Researcher: The target is a YkgJ family cysteine cluster protein from TACK group archaea: MAEFRCLGCARCCSSLLVPVTRVDLARWIAVGRFDVAASVVEVRGLEALRFGSTLIYALPHDERGRCLYLVDGRCSIYKVKPLVCDIFPFAYDHAADRLDLHPWALARCEAIAKGFSEVRVEERGRLLAEARTVSRELRRVDEVKGEYEQLIEEARRRAGRTLNTLSARHKPSPFLGL

The starting design is a 77-residue minibinder: MKELFKEIVDRKDLEEVMEKYIYEVLEKYPELKISDIYGMEPIEKDPNRLIIQFRIKDKIFFLNLDKNGILRLLIDD

Folding the sequences together gives this model.
Amino acid sequence: MAEFRCLGCARCCSSLLVPVTRVDLARWIAVGRFDVAASVVEVRGLEALRFGSTLIYALPHDERGRCLYLVDGRCSIYKVKPLVCDIFPFAYDHAADRLDLHPWALARCEAIAKGFSEVRVEERGRLLAEARTVSRELRRVDEVKGEYEQLIEEARRRAGRTLNTLSARHKPSPFLGL
Amino acid sequence: MKELFKEIVDRKDLEEVMEKYIYEVLEKYPELKISDIYGMEPIEKDPNRLIIQFRIKDKIFFLNLDKNGILRLLIDD
């Protein structure tokens, strides 16, 4: 198997829910992308529970269920993409404290199907640290909901516009399709 | 096998069943919290059923779903 490289199929951006952390919100505010931070939506139910909270915040999806920032087959926020998107196609295995292939990626990602499935050696430490951060952050959303709301409100104030939200929730294509 | 598994996974009430199971586990084990949930993943071991593994704190729980829609709770801790 070879090291992962994205083949540009856009299937993940076309269907997957993208959770957002306070690190993401703070970074977007710091670099002036108030529009991205202001656009996040609340997600509740099973999708939040799988991350250890009753509520999470996520990137908005359009009416077709695609990430709002997927434009012409490309991520329009690639340089400031959420930590979850930087870690993908890997997911954190908390019990083993390691990166594994995300179940959706095993089922749907063309790069994985073609054998580009290994974590790059030079990126392993950074990606694992990001994965630990995401795991810790998402489990604490219920506890720190007020901090999320403050960051989002600050972004809305700085952006000076109505949120561009097309869908509060998208049925994840198949976290169970494995 | 693949078609049968897809048929089970495509159930309209699957997410509701899984959510209800989580809250039943938390009610039965008051020492566990929602923030202790670390994993929720299918385990494909039998063409006639879907087993979903839940990792909560240091425990593992199983939810068994079959082709008839009958819910069977398996607690492995």

How does it sit?

Modeller: The binder's first helix lies against the target's Gly45, Leu46, Leu49 and Phe175. Binder loop residues Ile34, Tyr38 and Met40 extend the interface toward the target's Gly52, His94 and Arg50. Every structure and binding effect here comes from computation, not experiment.

Researcher: The first variant combines I37L and R55Q. Loop residue Ile37 grazes the target's 49–52 stretch and Arg139; strand residue Arg55 has no steady partner. Would you expect this to destabilise the complex?

Modeller: Yes, it is likely greatly destabilised, with no reliable pose. Leucine's different branching may distort the loop, but either replacement could be responsible.

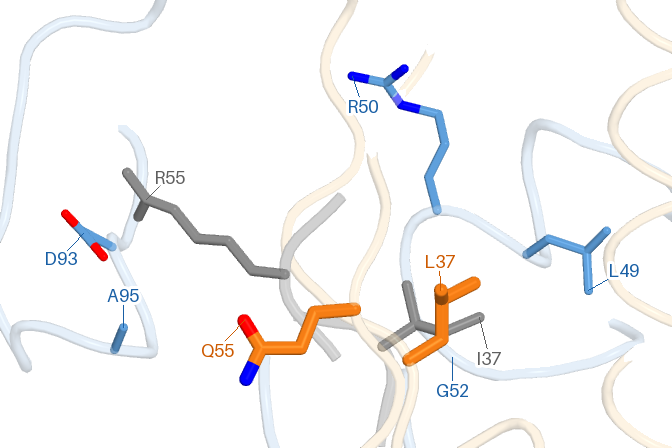
I37L and R55Q near target Leu49, Arg50 and Gly52, with old side chains gray, new ones orange and target residues blue. In every panel, a dashed line is a polar contact in that particular model; only those that persist from model to model count as bonds in the text.

Researcher: Take E15I with I37K. Glu15, in the first helix, touches target Leu46 and sits near the like-charged target Glu47. Is the pair deleterious?

Modeller: Yes, severely in the prediction, which finds no convincing arrangement. Any relief of repulsion may be outweighed by putting lysine near the target's Arg50 and Arg139.

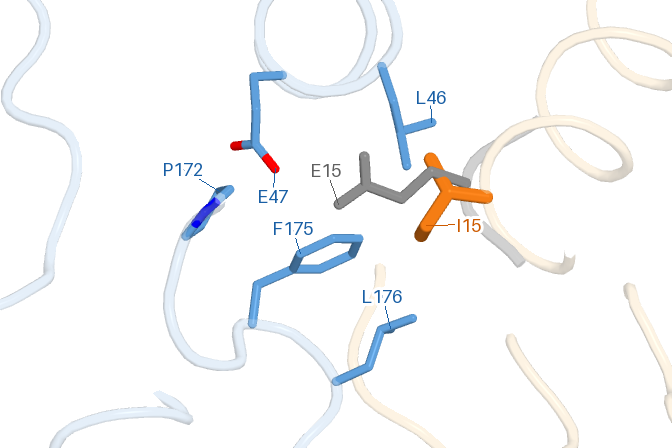
E15I overlaid on the earlier pose, near target Leu46, Glu47 and Phe175.

Researcher: Loop residue Ser35 just brushes target Gly52 and Arg139. Does S35K cost us anything?

Modeller: No, predicted binding holds, and the baseline stays. Lys35 forms a backbone hydrogen bond with target Arg139, which needs no particular side chain.

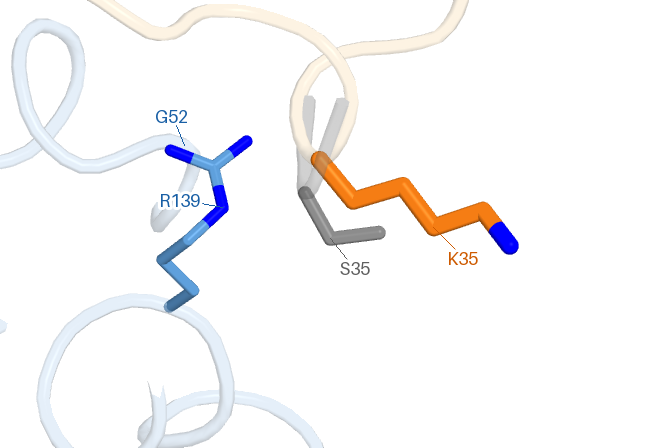
S35K beside target Gly52 and Arg139.

Researcher: Met18 rests against target Leu46 and Phe175, a helical turn from Glu15. Up, down or flat after E15T with M18K?

Modeller: Far down in the prediction, without a dependable pose. Lysine probably suits that oily patch poorly, though threonine, a weak helix former, may contribute.

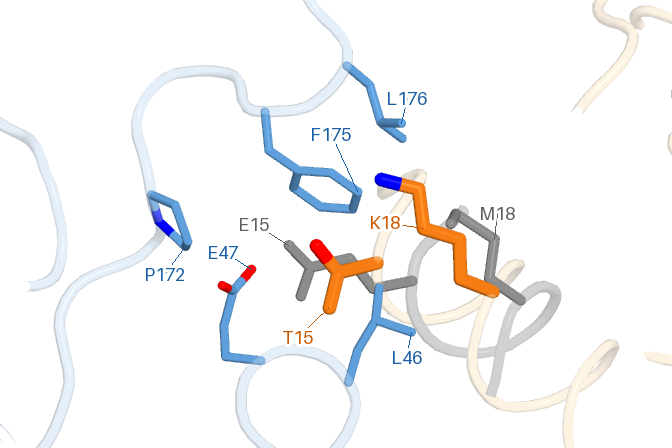
E15T and M18K overlaid on the earlier pose, near target Leu46, Glu47 and Phe175.

Researcher: Glu41 and Lys45, in the second strand, make no lasting target contact. Briefly: E41Y with K45N, and binding?

Modeller: Predicted binding improves, making this the baseline. Tyr41 meets target Pro103, while Asn45 stays unengaged. Binder Ile37 gains a backbone hydrogen bond to target Gly52, and binder Tyr38 leaves target Arg139. An aromatic ring against proline plausibly helps, though the replacements are not separated.

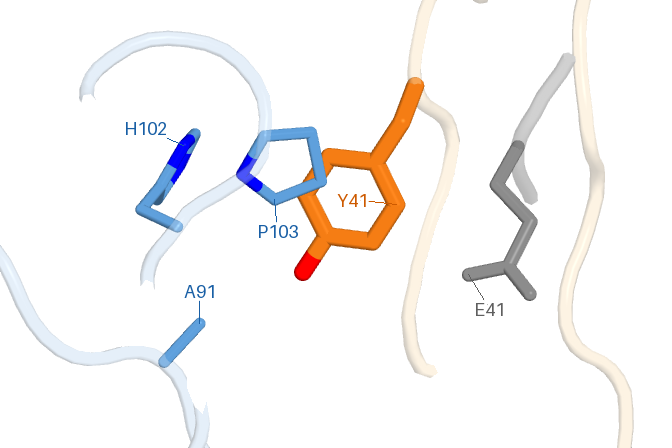
E41Y beside target Ala91, His102 and Pro103.

Researcher: Leu63, in the fourth strand, has no steady target partner. What is the expected outcome of L63F?

Modeller: Likely much improved, and it becomes the baseline. Phe63 makes no steady contact either. Binder Lys2 loses a like-charge approach to target Arg108, but the Ile37 bond to target Gly52 also goes. The contacts don't explain so large a gain; better packing within the binder is one possibility.

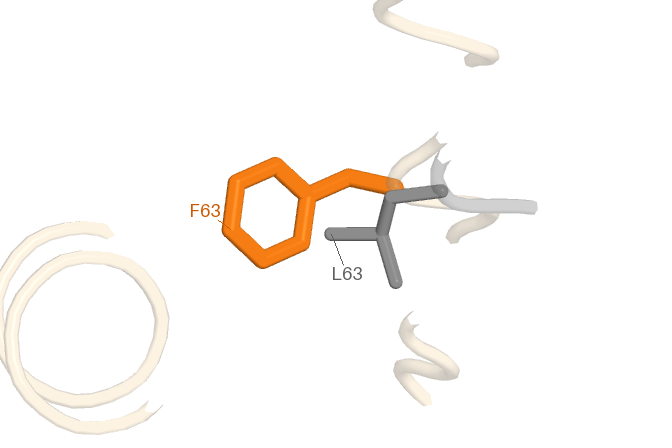
L63F, with no target residue close enough to draw.

Researcher: Glu19, in the first helix, lies against target Gly45 and Leu49. Would you expect E19Q to destabilise the complex?

Modeller: Yes, likely by a wide margin. Gln19 keeps target Gly45 but loses Leu49, the pose shifts, and binder Tyr38 leaves target Ala95. Glutamine is nearly the same size, so the carboxylate may matter, although no salt bridge is evident.

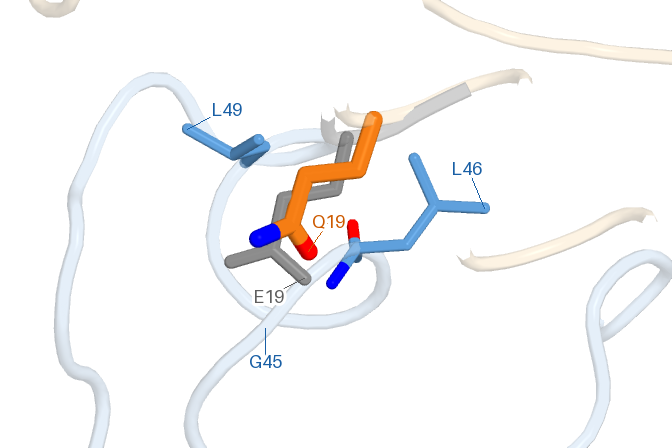
E19Q beside target Gly45, Leu46 and Leu49.

Researcher: Is E15Q with E19R deleterious? These glutamates cover target Leu46, Gly45 and Leu49.

Modeller: Yes, the predicted harm is large, and no credible pose emerges. Reversing the charge at 19 could be enough, leaving Gln15's effect unknown.

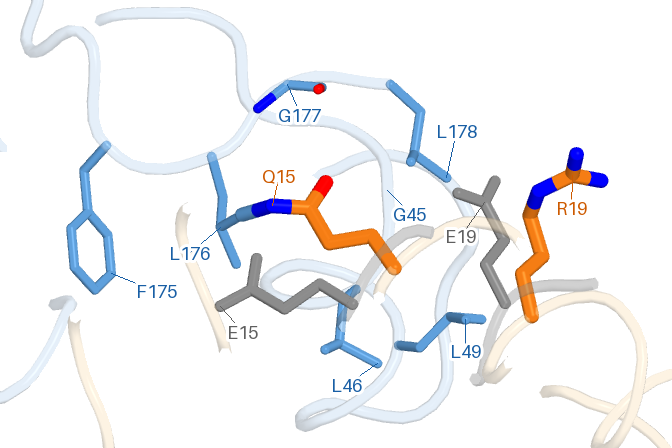
E15Q and E19R near target Gly45, Leu46, Leu49 and Phe175.

Researcher: Does E19Y with Y38T cost us anything? Besides Glu19's contacts, this involves loop residue Tyr38, which lies against target His94 and Ala95.

Modeller: Yes, much predicted binding is lost, and the placement becomes uncertain. The variant removes both the carboxylate and a broad ring that threonine can hardly imitate; either loss might be responsible.

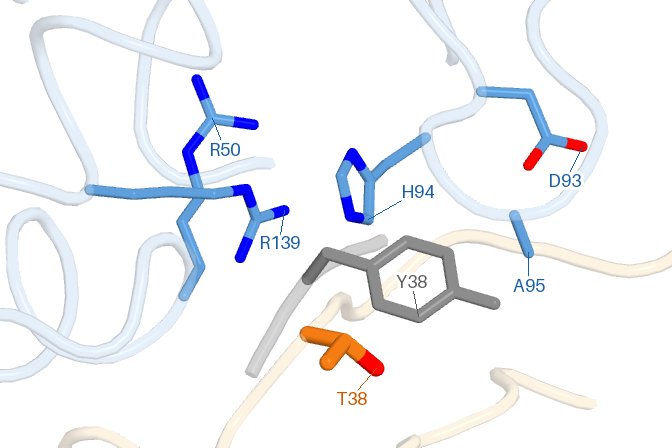
Y38T near target Asp93, His94, Ala95 and Arg139.

Researcher: E19D shortens the side chain facing target Gly45 and Leu49 while keeping its charge. Up, down or flat?

Modeller: Sharply down in the model, with no trustworthy pose. Charge alone seems insufficient. Taken with glutamine, this suggests the position needs both glutamate's reach and its acidic tip.

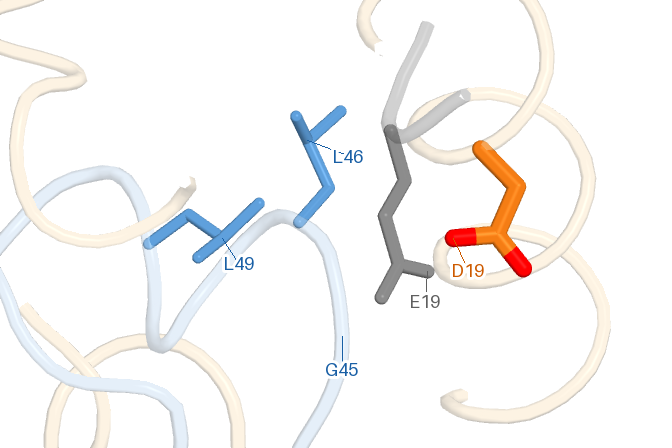
E19D overlaid on the earlier pose, beside target Gly45, Leu46 and Leu49.

Researcher: Arg11, in the first helix, skims target Leu178; strand residue Asp46 has no steady partner. Briefly: R11H with D46T?

Modeller: Predicted binding improves, and both join the baseline. Neither new residue holds a target contact, but binder Pro42 now meets target Leu178. A small repositioning may help, though neither replacement can be credited alone.

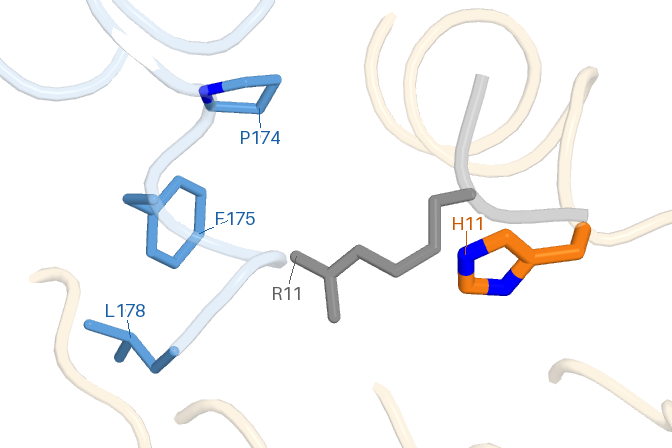
R11H near target Pro174, Phe175 and Leu178.

Researcher: Tyr23, in the first helix, touches target Leu49, and Tyr41 touches target His102 and Pro103. What is expected of Y23F with Y41E?

Modeller: Likely comparable, so the baseline stands. Phe23 keeps target Leu49, suggesting the hydroxyl is dispensable. Glu41 meets target Phe175 instead. Binder Glu15, Met18 and Met40 gain contacts with target Leu178 or Leu176, while binder Pro42 and Ile52 lose theirs in that region. These exchanges may cancel, and Tyr41 appears not to be essential.

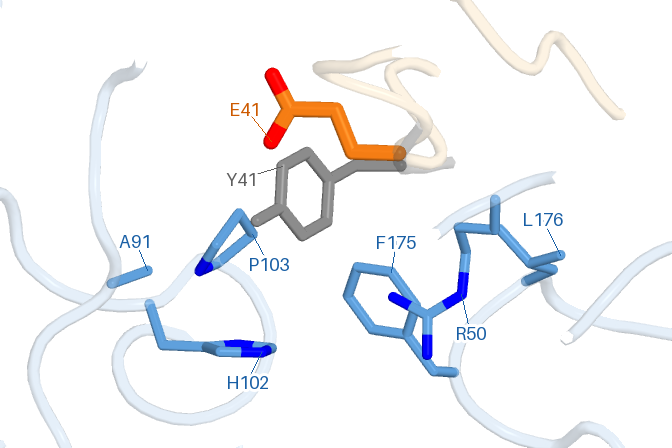
Y41E near target His102, Pro103 and Phe175.

Researcher: Pro42, in the second strand, rests against target Leu178. Would you expect P42V to destabilise the complex?

Modeller: No, stability likely stays the same, as does the baseline. Val42 reaches target Leu176 as well as Leu178, while binder Ser35 loses its backbone bond to target Arg139. Either small nonpolar residue seems to suit these leucines.

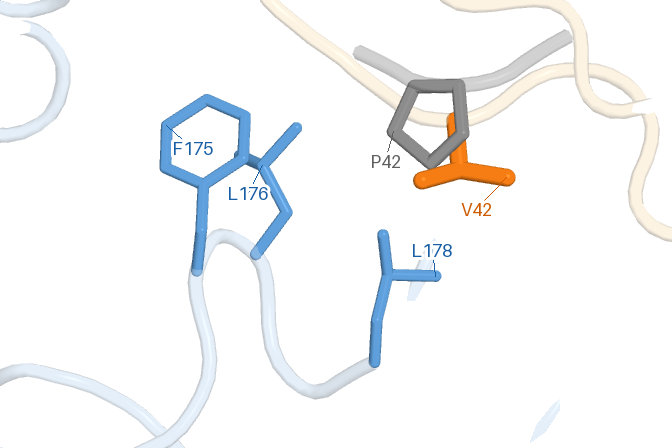
P42V beside target Phe175, Leu176 and Leu178.

Researcher: Loop residue Ile34 touches target Leu49, Gly52 and Ser53; strand residue Gln53 has no lasting contact. Is I34V with Q53K deleterious?

Modeller: No, it is predicted to be neutral and is not carried forward. Val34 keeps those partners and adds target Thr54, while Lys53 stays unengaged. A smaller branched side chain apparently suffices.

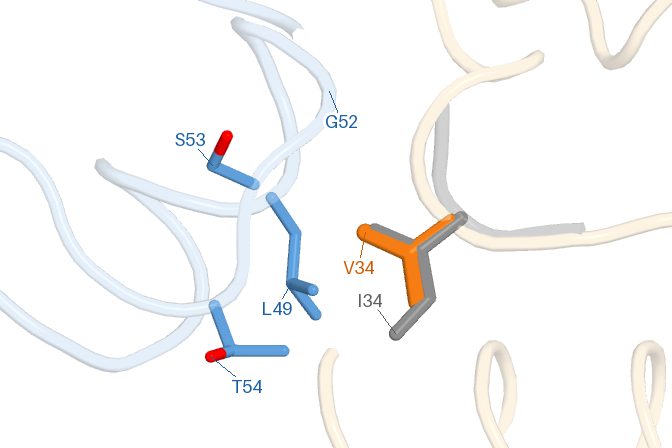
I34V beside target Leu49, Gly52, Ser53 and Thr54.

Researcher: Glu15 now touches target Leu46 and Pro174, still near Glu47. Ile22, in the same binder helix, leans on target Leu49. Does E15F with I22A cost us anything?

Modeller: Yes, predicted binding falls. Phe15 reaches target Leu46, Phe175 and Leu178, but Ala22 scarcely reaches Leu49. Binder Tyr41 loses target His102, and binder Pro42 loses target Leu178. Thinner coverage of Leu49 may be the cause, or the new ring may displace its neighbours.

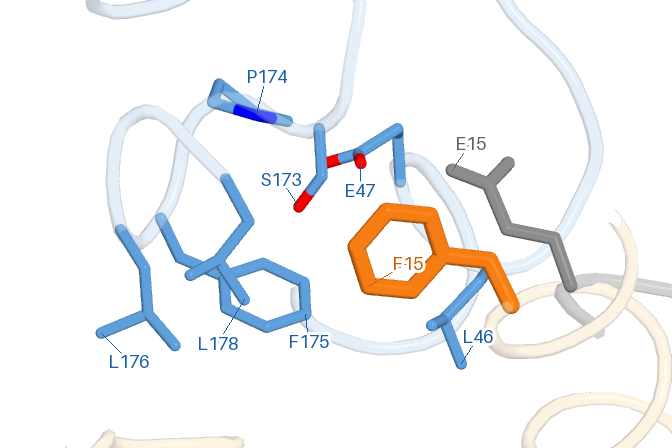
E15F near target Leu46, Glu47, Phe175 and Leu178.

Researcher: Which design comes out best overall?

Modeller: The one carrying R11H, E41Y, K45N, D46T and L63F, with a confidently modelled interface and far better predicted binding than the start: MKELFKEIVDHKDLEEVMEKYIYEVLEKYPELKISDIYGMYPIENTPNRLIIQFRIKDKIFFFNLDKNGILRLLIDD

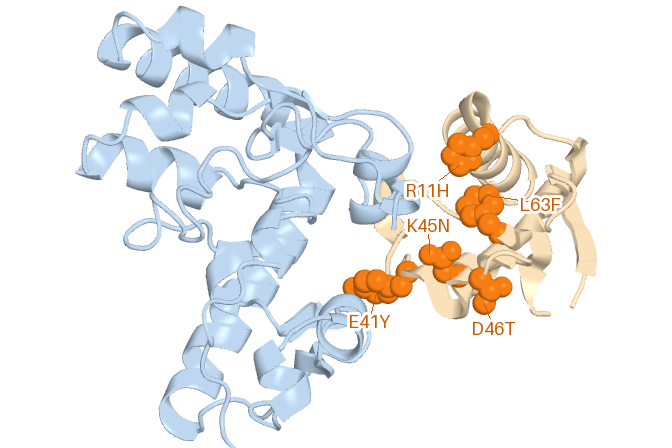
The final complex, with the target pale blue, the binder pale orange and side chains differing from the start as orange spheres.

Researcher: What does this target want from a binder?

Modeller: The predictions favor nonpolar coverage of the target's Leu46, Leu49 and Arg50 by binder Met18, Ile22, an aromatic at 23, isoleucine or valine at 34, Ile37 and Met40. The clearest requirement is binder Glu19 against target Gly45 and Leu49, where even glutamine and aspartate fare badly.

Around that core, the binder's loop backbone bonds to target Arg50 and Arg139, and its Tyr38 covers target His94 and Ala95. A small nonpolar residue at binder position 42 suits target Leu178, while Tyr41 is useful at most, not essential. Away from the interface, binder Phe63 is strongly favored.

The predictions argue against changing the binder's Glu19 and, less certainly because those replacements come in pairs, against lysine at 18, leucine or lysine at 37, and shrinking 22 or 38. No variant replacing binder Glu15 helps, despite the nearby target Glu47, though it is never changed alone.